The target is a PadR family transcriptional regulator from Bacillota.

Target sequence: MIDTQLMKGILEGCVLSVIAEHETYGYEILQRLTESGFTELGEGTMYPVLTRLEKNGCIQCRKEKSPLGPIRKYYSVTDAGAKHLKEFCESYKSITESAKKILKMEE

Starting minibinder sequence: GYEIRAQELRAGGYILEVEDEEGEVYVFFFPARDLSAEEIARRAVRLARREIPDLPAVDVPVVQEDRDGEIRRYRVRVPAAR

In silico complex, binder last:
């Protein structure tokens, strides 16, 4: 359904937006993305996205022991991440408005 | 050792959370359905080896939650990479 290259261009911002709503973890993030239409994500996609957001200081994590398997990492947005998300949304709006003109899309 | 949690998403596919010996957690999605615990473990280790290429042969505990909410626990032997 979603073009893979187009998806890569927006996925990091979408993941950041999900994390910015409340502290969350990988299952919840992916459940939210798939329910919103990201159902054809490639194998191994999430780890690089989360790692890049952490490395860039946009999210932080805490680890919690789990009796039912691996340690669970919980992610939350930082002040820098909230700022980045706002900038991403503004850029996305600008880019899509320009693209709509060339692509001759309605609305 | 390594531990895996595999949970089936409502829209289909699995999220895999893989914990390595240093406590780093890798989060993967794959779209396959109806996989055995062995297949899940093998795929999870393959994906983790992209980050840890020298991963030895491991016995991997797997916690699997299917679409109906049933939780199953296995141990799966995954051979070393070649």
């Amino acid at each position: 359904m979603i073009d893979t290259q187009l998806m890569k261009g927006i996925l990091e911002g979408c993941v950041l937006s999900v994390i910015a709503e409340h502290e969350t973890y990988g299952y919840e993030i992916l459940q939210r993305l798939t329910e919103s239409g990201f159902t054809e994500l490639g194998e191994g996609t999430m780890y690089p996205v989360l790692t890049r957001l952490e490395k860039n200081g946009c999210i932080q994590c805490r680890k919690e022991k789990s009796p039912l398997g691996p340690i669970r990492k919980y992610y939350s947005v930082t002040d820098a991440g909230a700022k980045h998300l706002k900038e991403f949304c503004e850029s996305y709006k600008s880019i899509t408005e320009s693209a709509k003109k060339i692509l001759k899309m309605e609305e | 050792g390594y531990e895996i949690r595999a949970q089936e998403l409502r829209a289909g596919g699995y999220i895999l959370e893989v914990e390595d010996e240093e406590g780093e957690v890798y989060v993967f999605f794959f779209p396959a359905r109806d996989l055995s615990a062995e297949e899940i473990a093998r795929r999870a280790v393959r994906l983790a080896r992209r980050e840890i290429p020298d991963l030895p042969a491991v016995d991997v505990p797997v916690v699997q939650e299917d679409r109906d909410g049933e939780i199953r626990r296995y141990r799966v032997r995954v051979p070393a990479a070649r």

Nothing here was measured; the structures and the effects on binding are all computed predictions.

## Variant 1: R5M and L47P

With R5M and L47P, the predicted interaction with the target suffers. Arg5, on the binder's first strand, hydrogen bonds to target Ser66 and the backbone of Pro70, while Leu47, on the binder's helix, rests against target Glu43. The variant cannot be placed reliably on the target. Methionine cannot make arginine's hydrogen bonds and proline tends to break helices, so either swap could be responsible. Neither is kept.

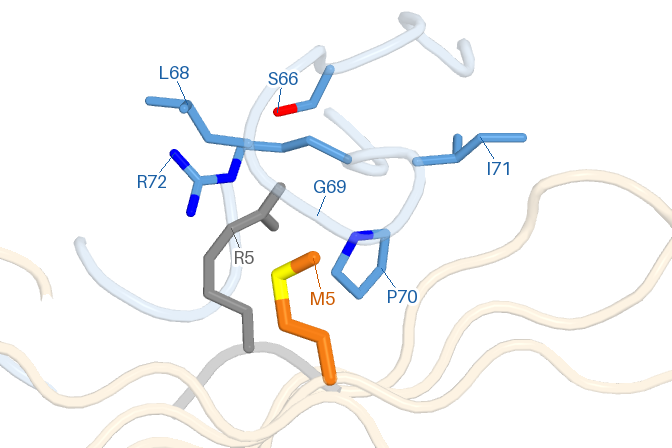
R5M laid onto the earlier pose near target Ser66, Pro70 and Arg72, with the old side chain gray, the new one orange and target residues blue. Throughout, dashed lines are the polar contacts of just the one model drawn; the text counts only contacts that most of the models share.

## Variant 2: Q7I and F28V

The Q7I and F28V variant is expected to bind less tightly than the best design so far, still the starting one. Binder Gln7 lies against target Tyr27 and hydrogen bonds to Arg72, and binder Phe28, on the third strand, meets target Tyr47. No dependable pose emerges after the swaps. Isoleucine gives up a polar group and valine an aromatic ring, but their costs cannot be separated.

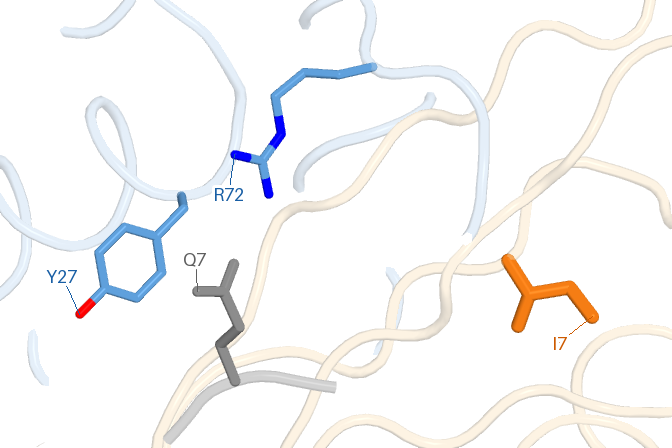
Q7I laid onto the earlier pose, beside target Tyr27 and Arg72.

## Variant 3: F28L

For F28L, predicted binding moves in neither direction. Leucine only grazes target Tyr47, where phenylalanine packed, and binder Glu51 also loses contact with that ring. An aromatic side chain thus seems dispensable at position 28. The starting design stays.

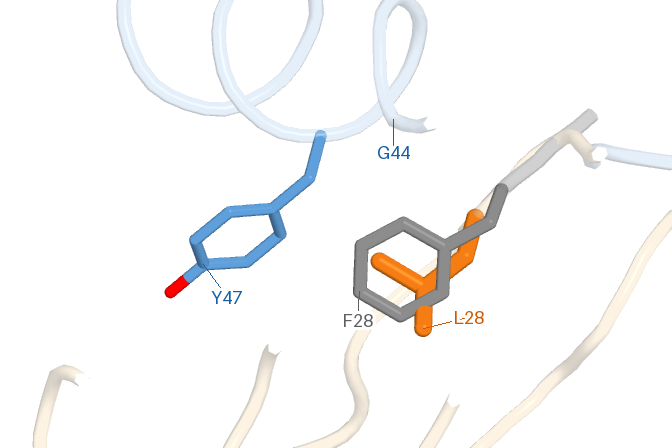
F28L beside target Gly44 and Tyr47.

## Variant 4: R46Q

As for R46Q, modelled binding is essentially unaffected. Arg46 reaches from the binder's helix to form a salt bridge with target Glu43, whereas glutamine finds no lasting partner. The bridge appears to be worth little, as is common when water competes for both charges. The swap is left behind.

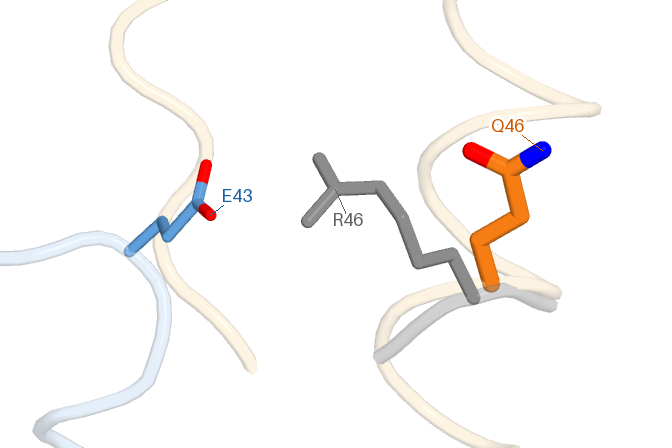
R46Q beside target Glu43.

## Variant 5: E19A

The computed interaction is much the same with E19A. Glu19, on the binder's second strand, lies against target Pro70 and Ile71 and hydrogen bonds to the latter's backbone. Alanine hardly reaches either, which suggests that these contacts add little net stability. The starting design is retained.

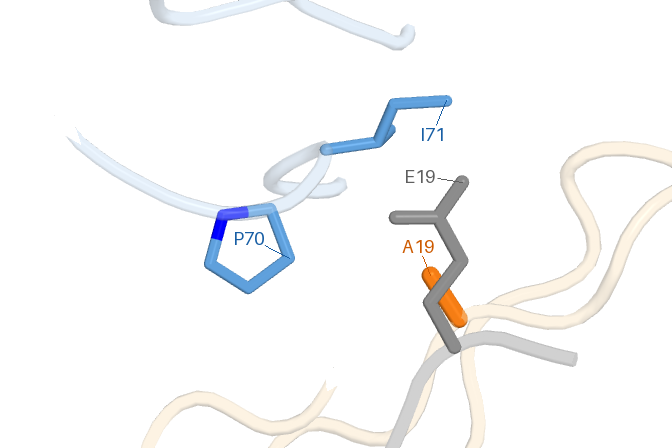
E19A beside target Pro70 and Ile71.

## Variant 6: E3R and R5K

The E3R and R5K variant is predicted to bind less tightly than the best design so far. Binder Glu3 and Arg5 both sit on the target loop at Gly69 and Pro70, with Arg5 close to the like charge of target Arg72. More positive charge here may be unwelcome, or lysine may miss arginine's hydrogen bonds; the new pose is too uncertain to say. Both swaps are dropped.

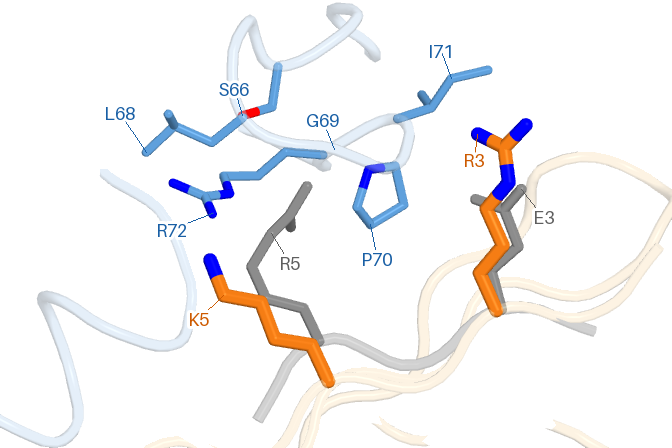
R5K and E3R near target Ser66, Gly69, Pro70 and Arg72.

## Variant 7: R43L and V63L

With R43L and V63L, predicted binding goes down. Binder Arg43, on the helix, only brushes target Glu43, while binder Val63, on the fourth strand, contacts target Leu68. The variant has no trustworthy placement, and those modest starting contacts do not explain the loss. Neither swap goes forward.

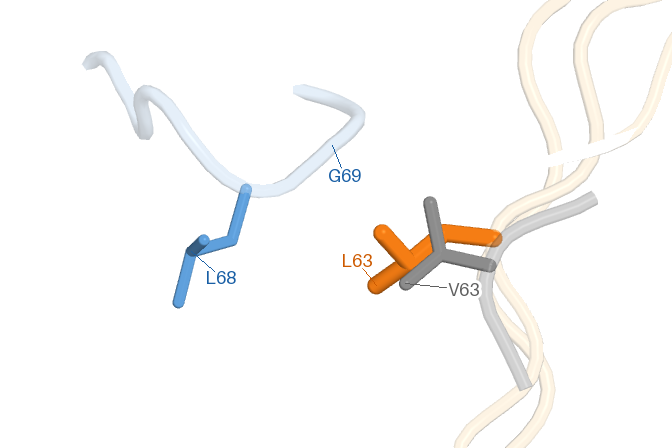
V63L beside target Leu68 and Gly69.

## Variant 8: I15M

In the case of I15M, modelled binding improves. Position 15, on the binder's second strand, faces Gly26, Tyr27 and Leu30 of a target helix, and methionine touches these just as isoleucine does. What is new is a hydrogen bond from the backbone of binder Glu8 to target Tyr27. Perhaps trading a stiff, beta-branched side chain for a flexible one lets the sheet settle against the helix. This becomes the best design so far.

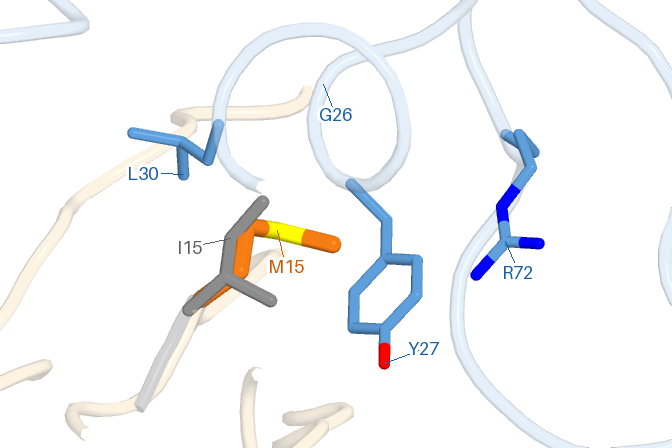
I15M among target Gly26, Tyr27, Leu30 and Arg72.

## Variant 9: F28Y and R46F

With F28Y and R46F, the computed interaction suffers. The first swap adds a hydroxyl to the ring that meets target Tyr47, and the second removes the charge that pairs with target Glu43. No convincing pose results. Since R46Q gives up that charge harmlessly, the hydroxyl or the new ring on the helix is the likelier culprit. Both swaps are discarded.

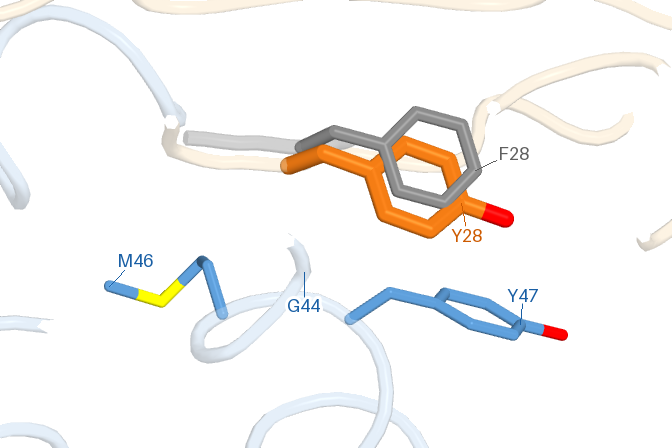
F28Y near target Gly44, Met46 and Tyr47.

## Variant 10: F29L, F30H and L47H

The F29L, F30H and L47H variant is expected to bind far less tightly than the best design so far. Binder Phe29 packs against target Leu30 and Leu41 and pairs its backbone with Gly44, while binder Phe30 and Leu47 both lean on target Glu43. Shrinking one side chain and making two more polar plausibly undoes this patch, though without a reliable pose no single swap can be blamed. None is kept.

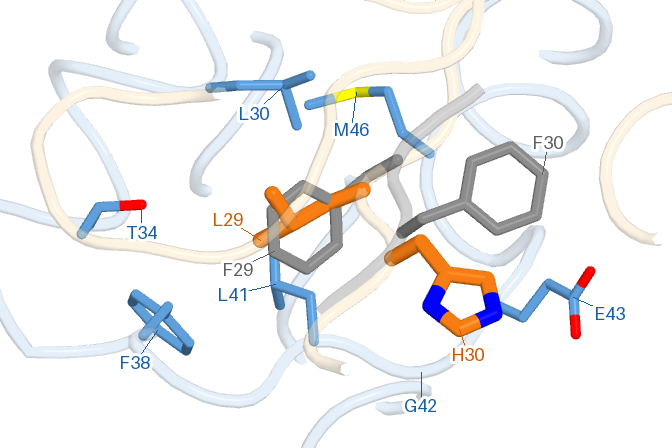
F29L and F30H near target Leu30, Leu41 and Glu43.

## Variant 11: E3H

For E3H, predicted binding falls. Histidine sits on target Gly69 and Pro70 as glutamate does, but neighbouring binder Arg5 loses its hydrogen bonds to target Ser66 and the backbone of Leu68 and Pro70. Binder Val27 gains contact with target Met46, and binder Arg50 a salt bridge with target Glu43, apparently without making up the difference. Glu3 stays.

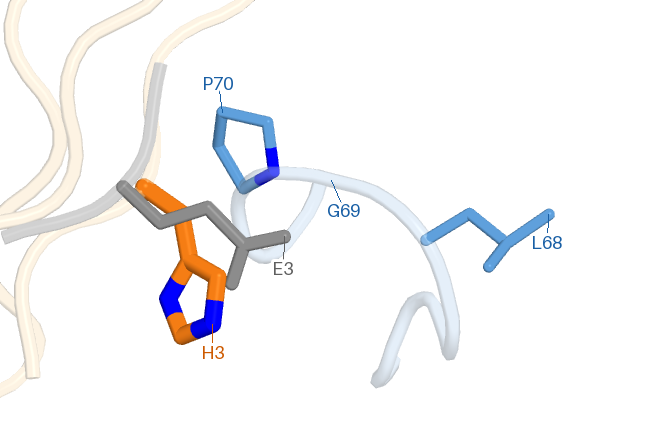
E3H beside target Leu68, Gly69 and Pro70.

## Variant 12: R5L, F28L and V63A

As for R5L, F28L and V63A together, modelled binding suffers badly. Binder Arg5 hydrogen bonds to the target loop around Leu68, and binder Val63 rests on Leu68 and Gly69. F28L, facing target Tyr47, was neutral alone earlier, so loosening two holds on one loop is a reasonable guess. It remains a guess, because the variant finds no well-defined pose. The swaps are set aside.

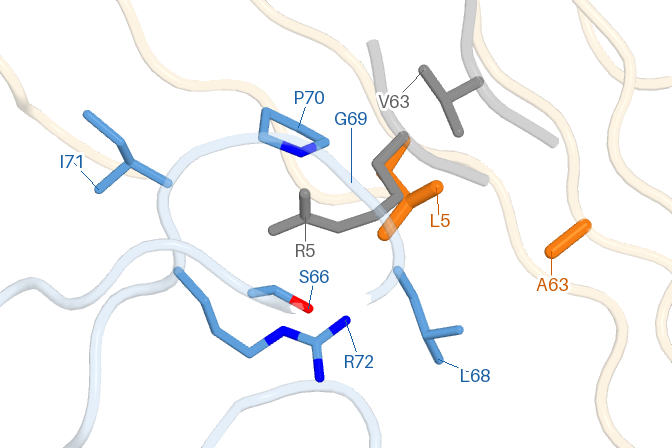
R5L and V63A near target Ser66, Leu68, Gly69 and Pro70.

## Variant 13: M15A

With M15A, the predicted interaction benefits. Alanine keeps only the contact with target Tyr27, but binder Val27 now reaches target Gly26 and Met46, and binder Phe28 meets target Gly44. Meanwhile binder Arg5 loses hydrogen bonds to target Ser66 and Pro70, and binder Gln7 its bond to target Arg72.

A small residue seems to let the third strand pack more closely. That would fit the order of isoleucine, methionine and alanine, each getting less in the way than the one before. Ala15 is carried forward.

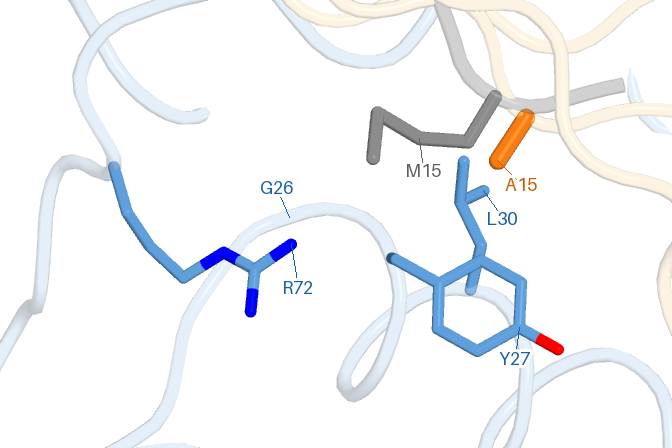
M15A among target Gly26, Tyr27, Leu30 and Arg72.

## Variant 14: E8Q and Y26M

The E8Q and Y26M variant is computed to bind about as tightly as the best design so far. Position 8 bonds to target Tyr27 through its backbone, which glutamine preserves, and binder Met26 takes over the packing against target Tyr47. Salt bridges appear from binder Glu17 and Glu24 to target Arg72 and Lys73, respectively, with no evident payoff. Neither swap is adopted.

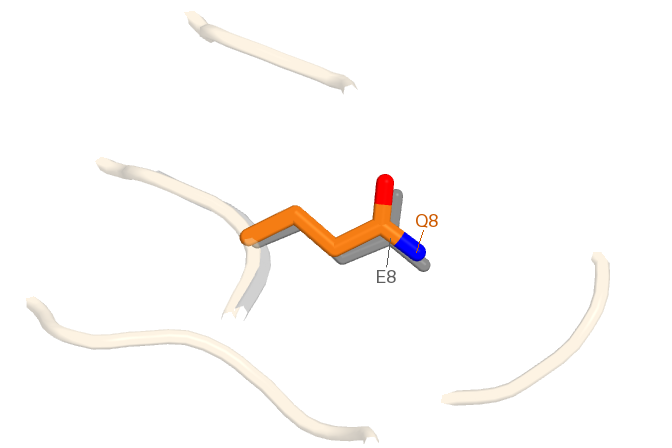
E8Q, with no target residue near enough to be drawn.

## Variant 15: E3H

With E3H on the Ala15 design, predicted binding holds level. Histidine again keeps the contacts with target Gly69 and Pro70. Binder Arg5 has already lost its bonds to target Ser66 and Pro70 here, which may be why the swap costs less than in variant 11. The best design so far is unchanged.

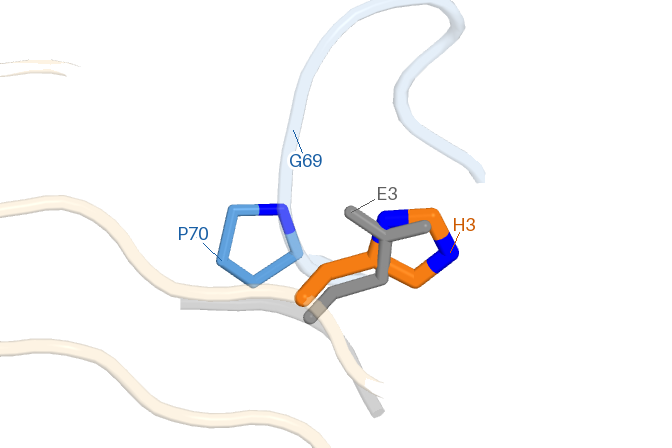
E3H beside target Gly69 and Pro70.

## Variant 16: E3H, A15F and V18W

In the case of E3H, A15F and V18W, modelled binding suffers greatly. Binder Phe15 covers target Gly26, Tyr27 and Leu30, but binder Val27 comes away from target Gly26 and Met46. Neither His3 nor Trp18 of the binder holds a stable contact with the target. The large ring at 15 may wedge the surfaces apart, although tryptophan could also disturb the binder's second strand. All three swaps are dropped.

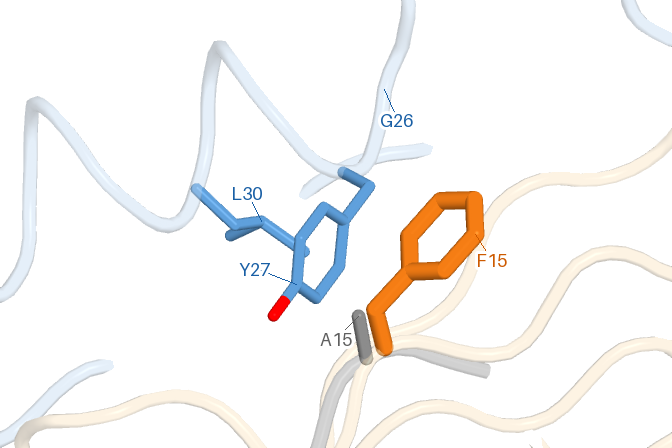
A15F beside target Gly26, Tyr27 and Leu30.

## Variant 17: F28L, E51Y and E65R

With F28L, E51Y and E65R, the computed interaction benefits. Tyr51, on the binder's helix, packs against target Tyr47, whereas glutamate had no lasting contact. Binder Leu28 stays on target Gly44, and binder Arg65 just skims target Tyr27 and Gln31. Binder Phe29 also gains a backbone hydrogen bond with target Thr45, and binder Glu17 a salt bridge with target Arg72. The tyrosine contact is an appealing explanation, but no variant isolates it. All three swaps go forward.

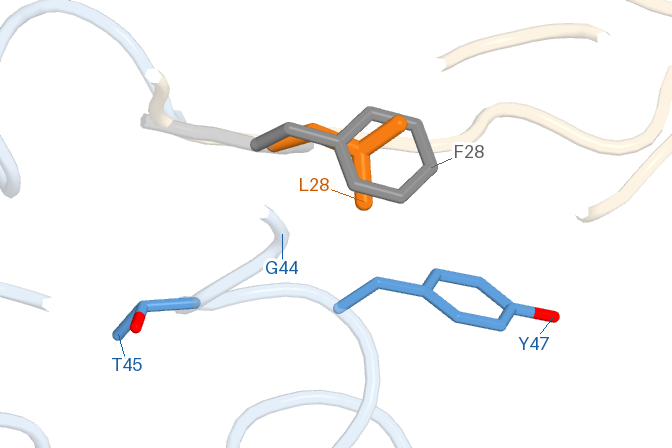
F28L near target Gly44, Thr45 and Tyr47.

## Variant 18: E3H

The E3H variant of this updated design is expected to bind about as tightly as the best design so far. Contacts with target Gly69 and Pro70 persist. Binder Phe29 loses its bond to target Thr45 and binder Leu47 its contact with target Gly44, so neither looks essential. The swap is not taken up here.

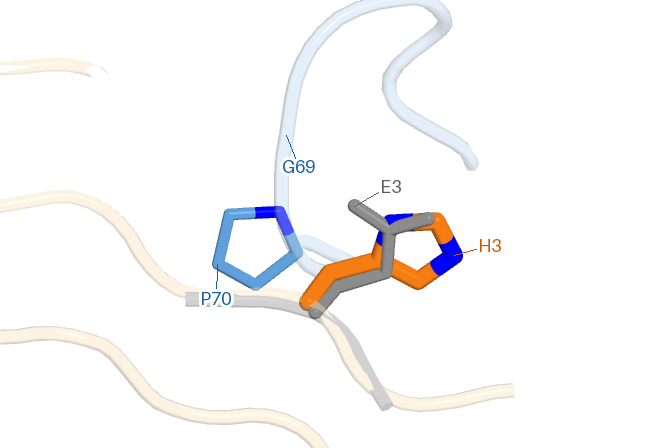
E3H next to target Gly69 and Pro70.

## Variant 19: E3H and R5L

For E3H with R5L, predicted binding rises, and both swaps are kept. Binder His3 and Leu5 both rest on target Pro70, and binder Ala15 gains contact with target Leu30. Leucine gives up the hydrogen bond to target Ser66 but removes a positive charge beside target Arg72.

Since E3H alone is neutral on this design, R5L appears to make the difference, perhaps by relieving repulsion while preserving the packing. Variants 1 and 12 also remove that charge and fare poorly, but with other accompanying swaps and on earlier designs, so the benefit may depend on context.

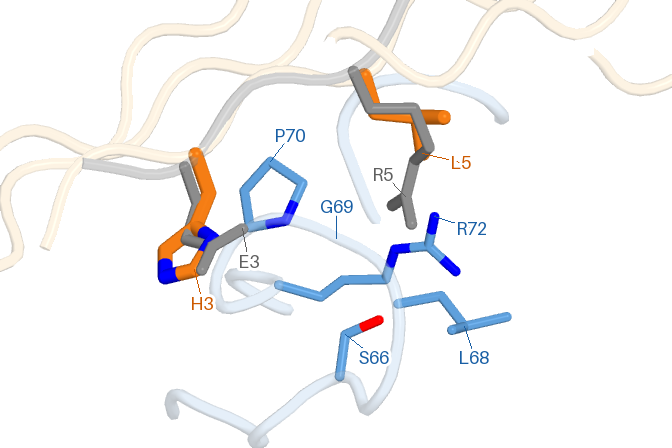
R5L and E3H near target Ser66, Pro70 and Arg72.

## What this target wants from a binder

Variant 19 is the best overall, with a confidently modelled interface and far better predicted binding than the start. It differs from the start by E3H, R5L, I15A, F28L, E51Y and E65R.

Final sequence: GYHILAQELRAGGYALEVEDEEGEVYVLFFPARDLSAEEIARRAVRLARRYIPDLPAVDVPVVQRDRDGEIRRYRVRVPAAR

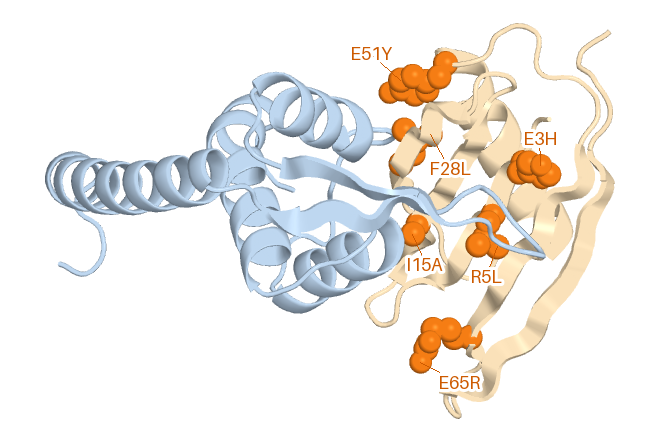
The final complex, with the target pale blue, the binder pale orange and the side chains that differ from the start as orange spheres.

The predictions favor a binder whose third strand lies close along the target. Binder Val27 and Phe29 make backbone hydrogen bonds with target Tyr47 and Gly44, and their hydrophobic side chains cover target Gly26, Leu30, Leu41, Met46 and Leu50. Alongside them, binder position 15 does best as a small alanine, while binder Leu9 packs against the same target helix and binder Arg10 pairs with target Glu35.

Around that centre, the best model has leucine at binder position 5 against target Pro70, and tyrosine at binder position 51 against target Tyr47. Leucine is enough at binder position 28, and histidine at 3 is tolerated in the later designs. The polar contacts of binder Glu19 and Arg46 can each be spared in the starting design.

The predictions argue against a rigid or bulky residue at binder position 15. More tentatively, because the swaps come in groups, they disfavor extra positive charge near target Arg72, proline in the binder's helix, and eroding the hydrophobic patch of binder Phe29, Phe30 and Leu47.